# Reading a minibinder interface on a DUF4426 protein

The target is the DUF4426 domain-containing protein of Spiribacter salinus, possibly just one domain of it: MTTMHRFLVRSTALMLLALAITASAQRAETFDDYEVHYNAIPTGSLNPSVAESYGILRSRTKALVMITVLQDGQPVPASVEIGVRDDREDLRDIPAQRVREDDWVSYIGTFDYEPDESLNFELMVNPHGPGGPYAVRFRQAVPGVD

The starting design is a 76-residue minibinder with two helices: MNYKDMTEEEKEELVYELELEWGRLALKLIPIEMILQDVKNSGKLPETTGKNATKYKKKVLAQMAAVEKKIEEVEQ

This is the structural model for those sequences.
Amino acid sequence: MTTMHRFLVRSTALMLLALAITASAQRAETFDDYEVHYNAIPTGSLNPSVAESYGILRSRTKALVMITVLQDGQPVPASVEIGVRDDREDLRDIPAQRVREDDWVSYIGTFDYEPDESLNFELMVNPHGPGGPYAVRFRQAVPGVD
Amino acid sequence: MNYKDMTEEEKEELVYELELEWGRLALKLIPIEMILQDVKNSGKLPETTGKNATKYKKKVLAQMAAVEKKIEEVEQ
């Protein structure tokens, strides 16, 4: 009973989170043979097991930006530098954490945010191919969690 | 694997480690779903982008189901 109940809650919460993520405005930018996919989400929206597995602090005041670099549809490693700022502040350099599992690789950076505040992101992405590094700039608001 | 010889504390520790494995797998679904959404919104991304993301999604879901089955077996 307890295991079944916990499992259903975990599975349901992840499915709802995945749907909410797919409903967000998503962006991709293409450079040479590479695609850079990026989005920011609140850490408080993560399933607790997901957050714990990567040492992500779930919080009402923390967000993460996730970056995945594809080459021919396959995730590839890259050097990723993450800058975040609001309109009034200097760029904050956010440490990028590599998320690697089997043949998947993505990069995340966690940062403090105010819900619904539009933020400016500046990424430098270097997959160490013939071109690059690539500059990616985007503006996004991250919703609050309740 | 002989879970019947494990103490309750050993079982709890194993389930915790399996839940962490599940969490690492489930995290991969986040960027995979982001990529699939970008394919739908853009219409300009290569066909392989969506096909490969779909393939990754199926693999990850199968891996998560296997972990869930192990948890059930440990807790029986």

The binder's first helix runs from a helical stretch of the target, around Val50 and Tyr54, across a strand surface bearing His37, Met66, Leu70 and Trp104. Its second helix meets the target's Glu35 and the loop around Asp72. All structures and binding outcomes here are computed, not measured.

Each candidate carries a mutation in the binder and is compared with the incumbent, the best design so far.

## 1. p.Asn52His

Binder Asn52, in the second helix, hydrogen-bonds to the backbone of target Asp72 and rests on Gly73. Is p.Asn52His a gain, a loss or a wash?

A predicted wash, so the starting design stays. Histidine keeps those contacts, adds a bond to the Gly73 backbone and touches Gln74. This loop seems content with either polar partner.

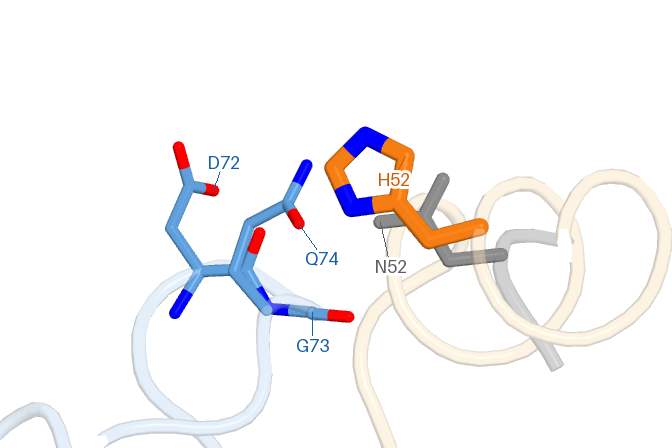
p.Asn52His beside target Asp72, Gly73 and Gln74, with the old side chain gray, the new one orange and target residues blue. These views use one predicted model apiece and draw its polar contacts as dashes; the text counts only contacts that most of the models share.

## 2. p.Asp38Asn

Binder Asp38, in the first helix, lies against target Arg27, Ala28 and His37, hydrogen-bonding to the last. How does p.Asp38Asn affect affinity?

Predicted affinity increases, and this candidate becomes the incumbent. Asparagine keeps those contacts and adds a hydrogen bond to the Arg27 backbone, while binder Asn41 gains one to the backbone of target Ser24. The amide probably helps because it can donate a hydrogen bond, which charged aspartate cannot.

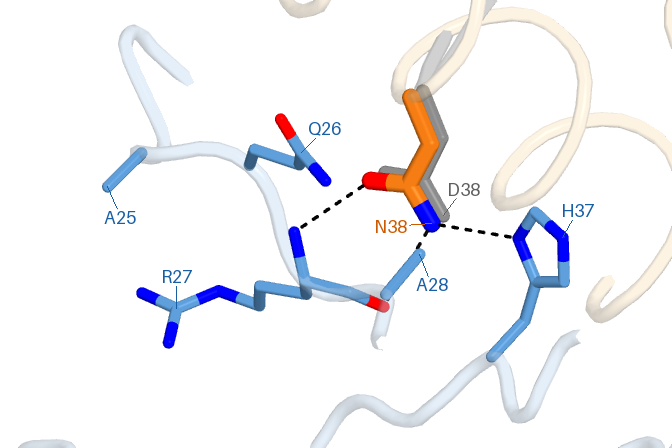
p.Asp38Asn among target Gln26, Arg27, Ala28 and His37.

## 3. p.Glu75Asn

Binder Glu75, near the C-terminus, meets target Thr3 and Arg6 in the starting design but has no steady partner in the incumbent. Would p.Glu75Asn tighten or loosen the grip?

Neither, the prediction suggests, and the incumbent stands. Asparagine finds no lasting partner either, so the charge seems dispensable.

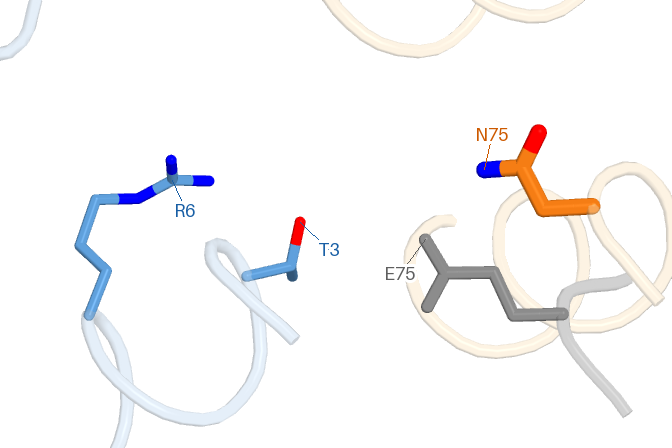
p.Glu75Asn with target Thr3 and Arg6.

## 4. p.Ile35His

Binder Ile35, in the first helix, packs against target His37, Leu70 and Trp104. Does the binder bind better with p.Ile35His?

No, it is predicted to bind far worse, and the mutation is dropped. The candidate cannot be placed confidently on the target, so its contacts are unknown. A flat, polar ring plausibly fits badly where a branched hydrocarbon sat.

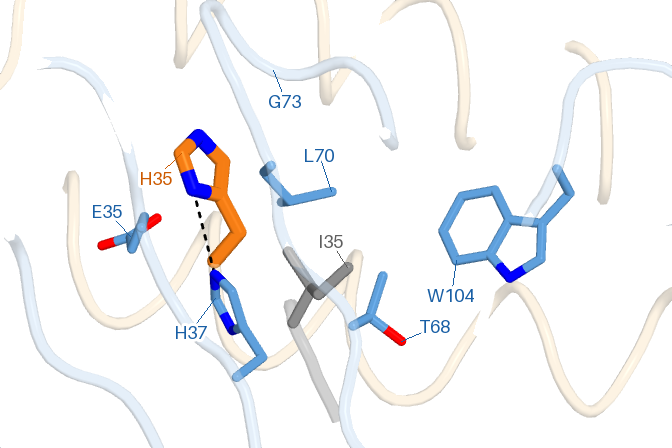
p.Ile35His with target His37, Thr68, Leu70 and Trp104.

## 5. p.Glu75Leu

Binder Glu75 still lacks a stable contact. After p.Glu75Leu, does the binder bind more or less avidly?

Apparently neither; computed binding looks unchanged, and the incumbent stays. Leucine also remains unengaged, suggesting that this position lies outside the working interface. The Asn41 bond to target Ser24 disappears without evident cost.

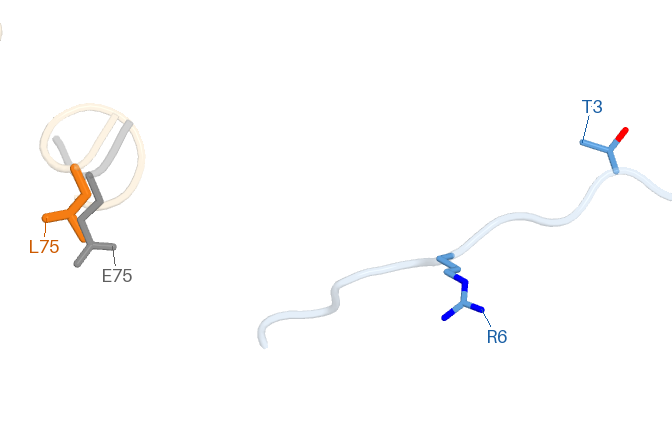
p.Glu75Leu with target Thr3 and Arg6.

## 6. p.Glu72Ala

Binder Glu72, late in the second helix, has no consistent contact with the target. Gain, loss or wash for p.Glu72Ala?

A wash in the model, leaving the incumbent in place. Alanine makes no steady contact, and the Asn41 bond again lapses. There is apparently little here to lose.

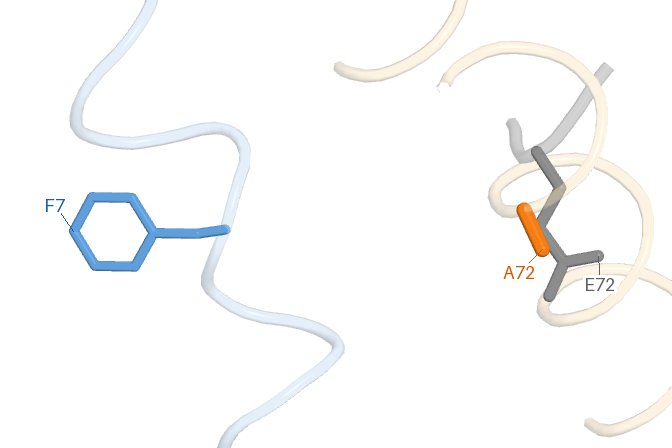
p.Glu72Ala with target Phe7.

## 7. p.Ile35Leu

Binder Ile35 sits against target His37, Leu70 and Trp104. What does p.Ile35Leu do to affinity?

Predicted affinity decreases, so isoleucine stays. Leucine keeps His37 and Leu70 and reaches Thr68, but loses Trp104. Elsewhere, binder Pro46 settles on target Glu35 and the Asn41 bond goes. Together with the histidine result, this suggests that the patch needs isoleucine's shape as well as its hydrophobicity.

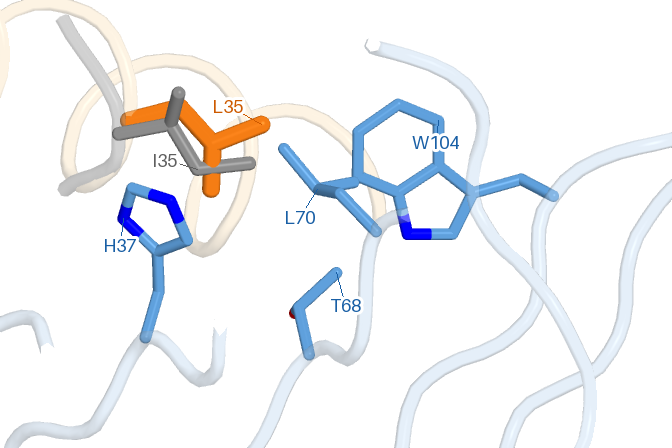
p.Ile35Leu among target His37, Thr68, Leu70 and Trp104.

## 8. p.Glu72Asp

Binder Glu72 holds nothing steadily. Would p.Glu72Asp, which shortens the acid, tighten or loosen the grip?

Neither is expected, and the incumbent remains. Aspartate forms salt bridges with target Arg6 and Arg10, while the Asn41 bond is absent. Peripheral charge pairs may earn little because water competes for them.

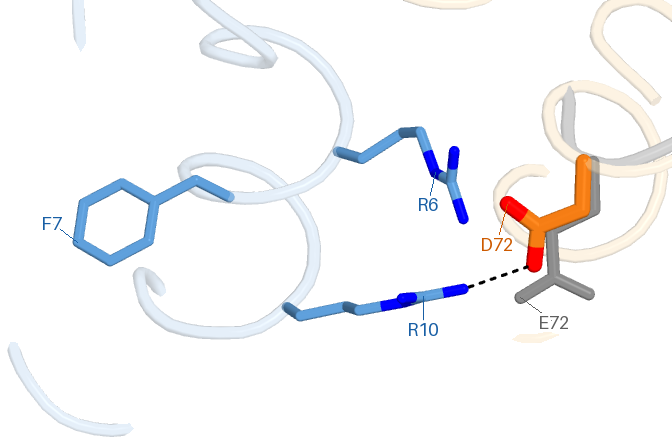
p.Glu72Asp with target Arg6, Phe7 and Arg10.

## 9. p.Glu19Asp

Binder Glu19, in the first helix, only grazes target Arg6, Arg10 and Ser49 in the incumbent. Is binding better with p.Glu19Asp?

No, it is predicted to be about the same, so glutamate stays. Aspartate hydrogen-bonds to Ser49, but a bond at the rim may simply replace one to water.

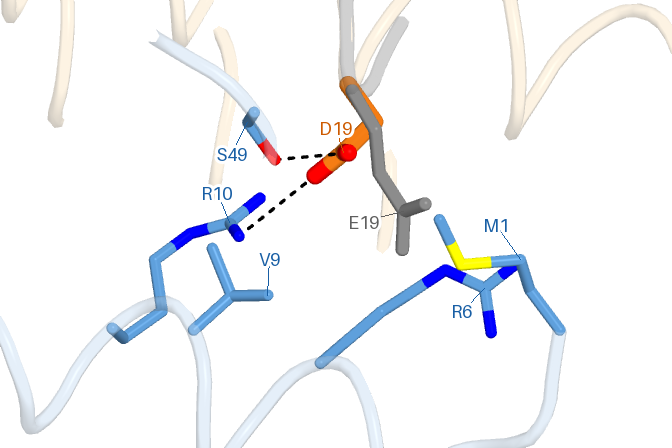
p.Glu19Asp with target Arg6, Arg10 and Ser49.

## 10. p.Leu27His

Binder Leu27, midway along the first helix, nestles among target Val50, Tyr54, Met66 and Val99. After p.Leu27His, is binding more or less avid?

Less avid, by prediction, and the mutation is discarded. Histidine loses Met66. Binder Trp22 and Ile30 also part from target Asn47 and Ile41, respectively, and the Asn41 bond goes. A polar ring in this hydrophobic patch probably unsettles the helix's seating.

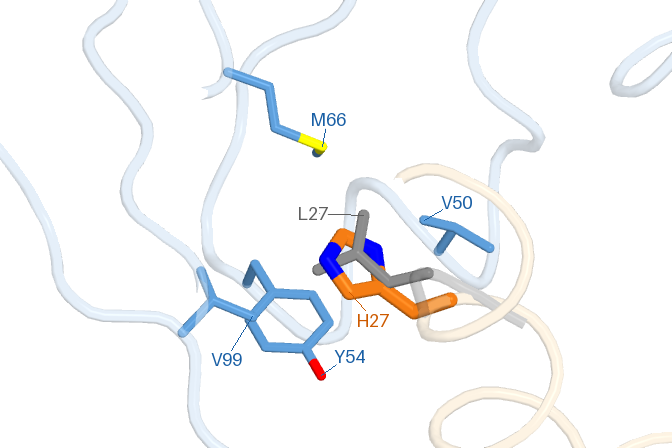
p.Leu27His among target Val50, Tyr54, Met66 and Val99.

## 11. p.Gly23Ser

Binder Gly23, in the first helix, just skims target Ser49, Val50 and Ser53. Is p.Gly23Ser a gain, a loss or a wash?

A predicted loss, so glycine stays. Serine presses on Ser49 and Val50, and binder Pro46 gains contact with target Glu35, but binder Tyr16 and Leu20 both lose target Glu52. Even a small side chain seems to wedge the helices apart.

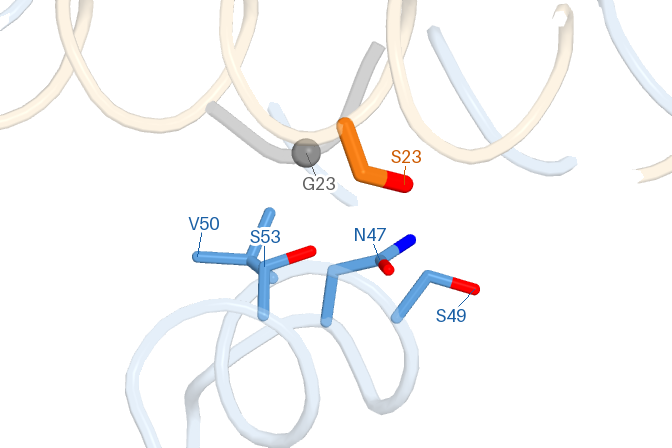
p.Gly23Ser facing target Ser49, Val50 and Ser53.

## 12. p.Tyr56Arg

Binder Tyr56, in the second helix, hydrogen-bonds to target Gln74 and leans on Pro75, Asp103 and Trp104. How does affinity respond to p.Tyr56Arg?

There is no discernible predicted effect, and the incumbent holds. Arginine keeps these partners, now forming a salt bridge with Asp103. Binder Asn52 slips off target Gly73, and the Asn41 bond lapses. Arginine's long stem and polar tip seem an even trade for tyrosine.

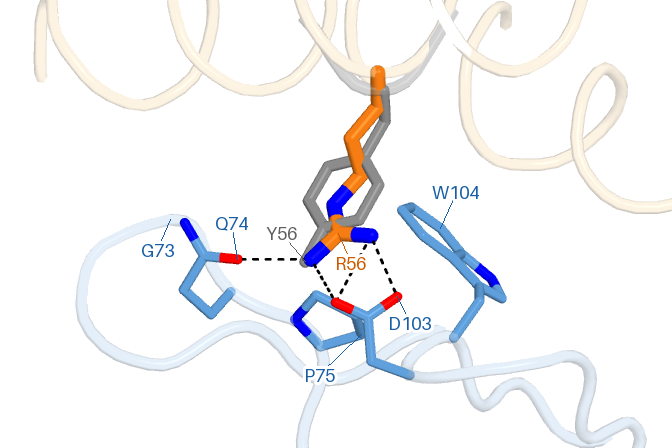
p.Tyr56Arg with target Gln74, Pro75, Asp103 and Trp104.

## 13. p.Pro46His

Binder Pro46, in the loop between the helices, brushes target Glu35. Would p.Pro46His tighten or loosen the grip?

Likely neither, in the model, so proline stays. Histidine hydrogen-bonds to target Asp72 and makes a backbone bond with Glu35. Binder Leu45 reaches target His37, and binder Thr48 bonds to the Asp72 backbone, but binder Asn52 and Asn41 lose their bonds. The gains and losses may cancel.

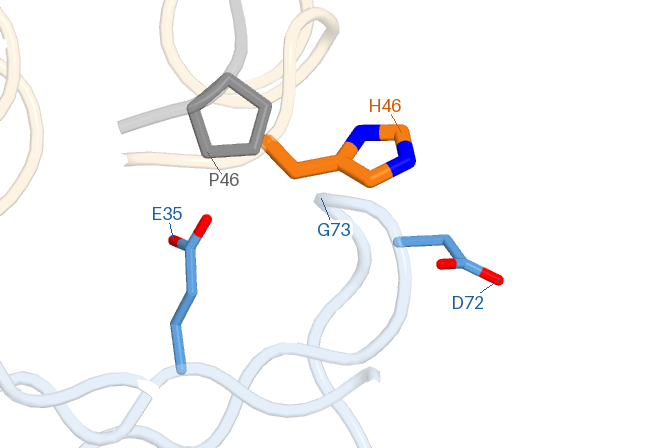
p.Pro46His with target Glu35, Asp72 and Gly73.

## 14. p.Asn41Ala

Binder Asn41, near the end of the first helix, hydrogen-bonds to the backbone of target Ser24. Does the binder bind better with p.Asn41Ala?

No, about the same by computation, and the incumbent is kept. Alanine hardly reaches Ser24, Ala25 or Gln26. The bond therefore looks dispensable and is unlikely to explain the benefit of Asn38.

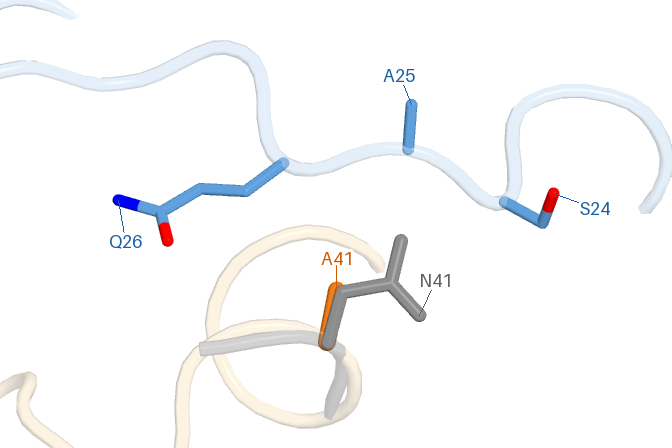
p.Asn41Ala with target Ser24, Ala25 and Gln26.

## 15. p.Leu20Val

Binder Leu20, in the first helix, packs on target Glu52 and makes a backbone hydrogen bond with Ser53. After p.Leu20Val, is binding more or less avid?

Less avid, the prediction says, so leucine stays. The backbone bond survives, but the Glu52 packing goes, as do the contacts of binder Trp22 with target Asn47 and binder Ile30 with target Ile41. Valine is probably too short, and it is also less suited to helices.

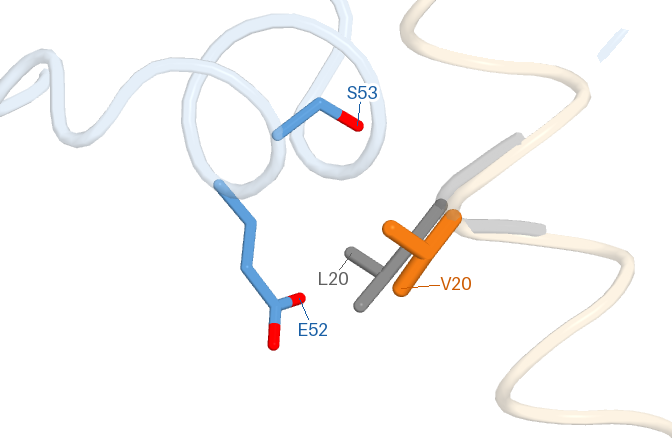
p.Leu20Val with target Glu52 and Ser53.

## 16. p.Ser42Gly

Binder Ser42, at the end of the first helix, hydrogen-bonds to target Gln26. Gain, loss or wash for p.Ser42Gly?

A computed wash, and the incumbent carries on. Glycine scarcely meets Gln26, and binder Ile30 leaves target Ile41. New backbone bonds, linking binder Asn38 to target Gln26 and binder Asn41 to target Ala23, may compensate.

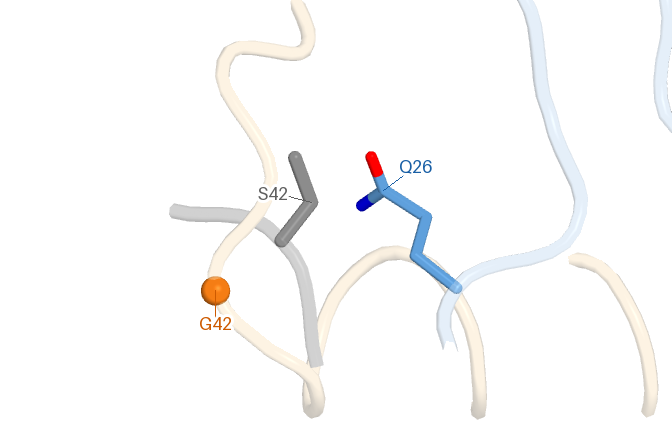
p.Ser42Gly with target Gln26.

## 17. p.Pro31Asn

Binder Pro31, within the first helix, rests on target Met66 and Trp104. What is the effect of p.Pro31Asn on affinity?

Predicted affinity increases, making this candidate the incumbent. Asparagine gives up Met66, keeps Trp104 and hydrogen-bonds to Thr68 and Ser106. Binder Leu25, Lys28 and Ile35 gain contacts with target Glu101, Asp103 and Thr68, respectively, while binder Ile30 loses target Ile41 and the Asn41 bond goes. The amide likely satisfies hydroxyls that proline cannot, and removing proline may also relax the helix.

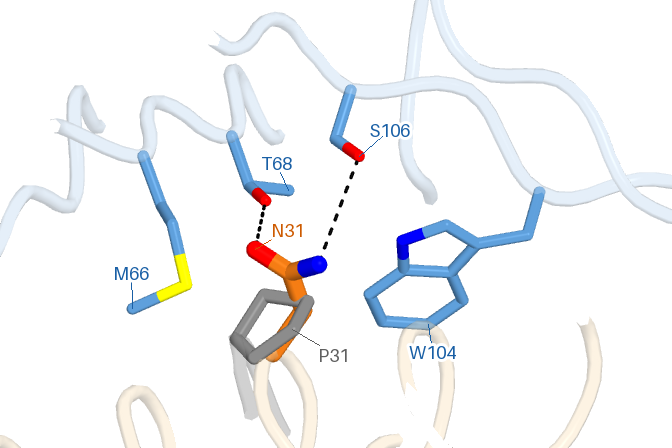
p.Pro31Asn among target Met66, Thr68, Trp104 and Ser106.

## 18. p.Leu25Met

Binder Leu25, in the first helix, now lies against target Glu101. Would p.Leu25Met tighten or loosen the grip?

Neither, as modelled, so leucine stays. Methionine keeps the contact and seems an equivalent nonpolar partner. Binder Lys59 gains salt bridges to target Asp102 and Asp103 without evident benefit.

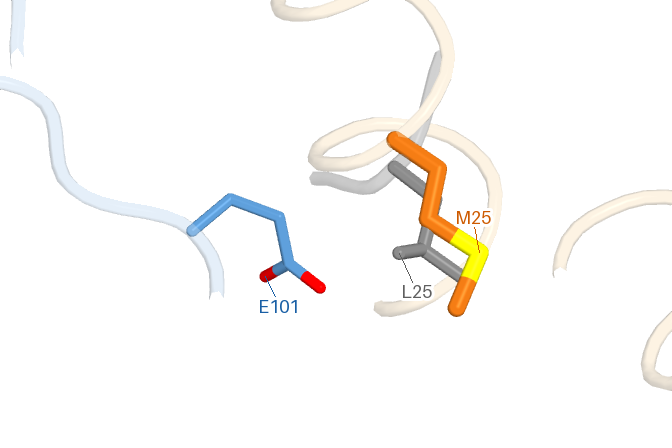
p.Leu25Met with target Glu101.

## What this target wants

The best design carries p.Pro31Asn/p.Asp38Asn: MNYKDMTEEEKEELVYELELEWGRLALKLINIEMILQNVKNSGKLPETTGKNATKYKKKVLAQMAAVEKKIEEVEQ

It is predicted to bind far better than the starting design, with a confidently modelled interface.

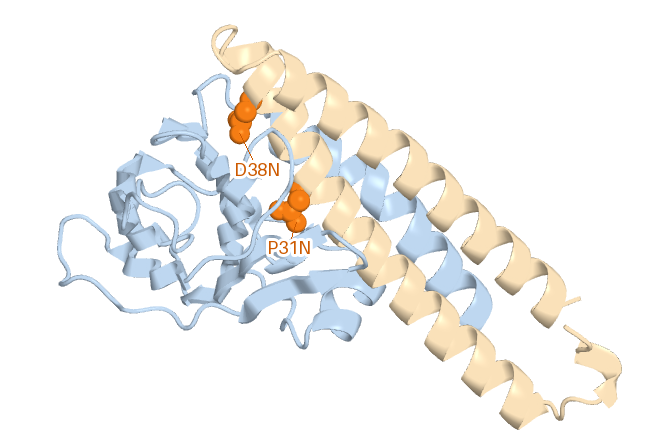
The final complex, with the target pale blue, the binder pale orange and the side chains of p.Pro31Asn/p.Asp38Asn as orange spheres.

The predictions favor a closely fitted first helix. Binder Ile35 suits target His37, Leu70 and Trp104; Leu27 suits Val50, Tyr54 and Val99; and Leu20 supplies the reach to Glu52. Glycine at binder position 23 appears to let the helices sit close.

They also favor amides beside that packing: binder Asn31 facing the hydroxyls of target Thr68 and Ser106, and binder Asn38 facing His37 and the Arg27 backbone. Binder Arg24 and Lys28 pair with target Glu101 and Asp103, though no mutation tests their importance.

Binder positions 19, 25, 41, 42, 46, 52, 56, 72 and 75 tolerate the substitutions tried, and extra polar contacts there bring no clear predicted gain. The changes to avoid are histidine at 27 or 35, leucine at 35, shortening Leu20 to valine and adding even a serine side chain at 23.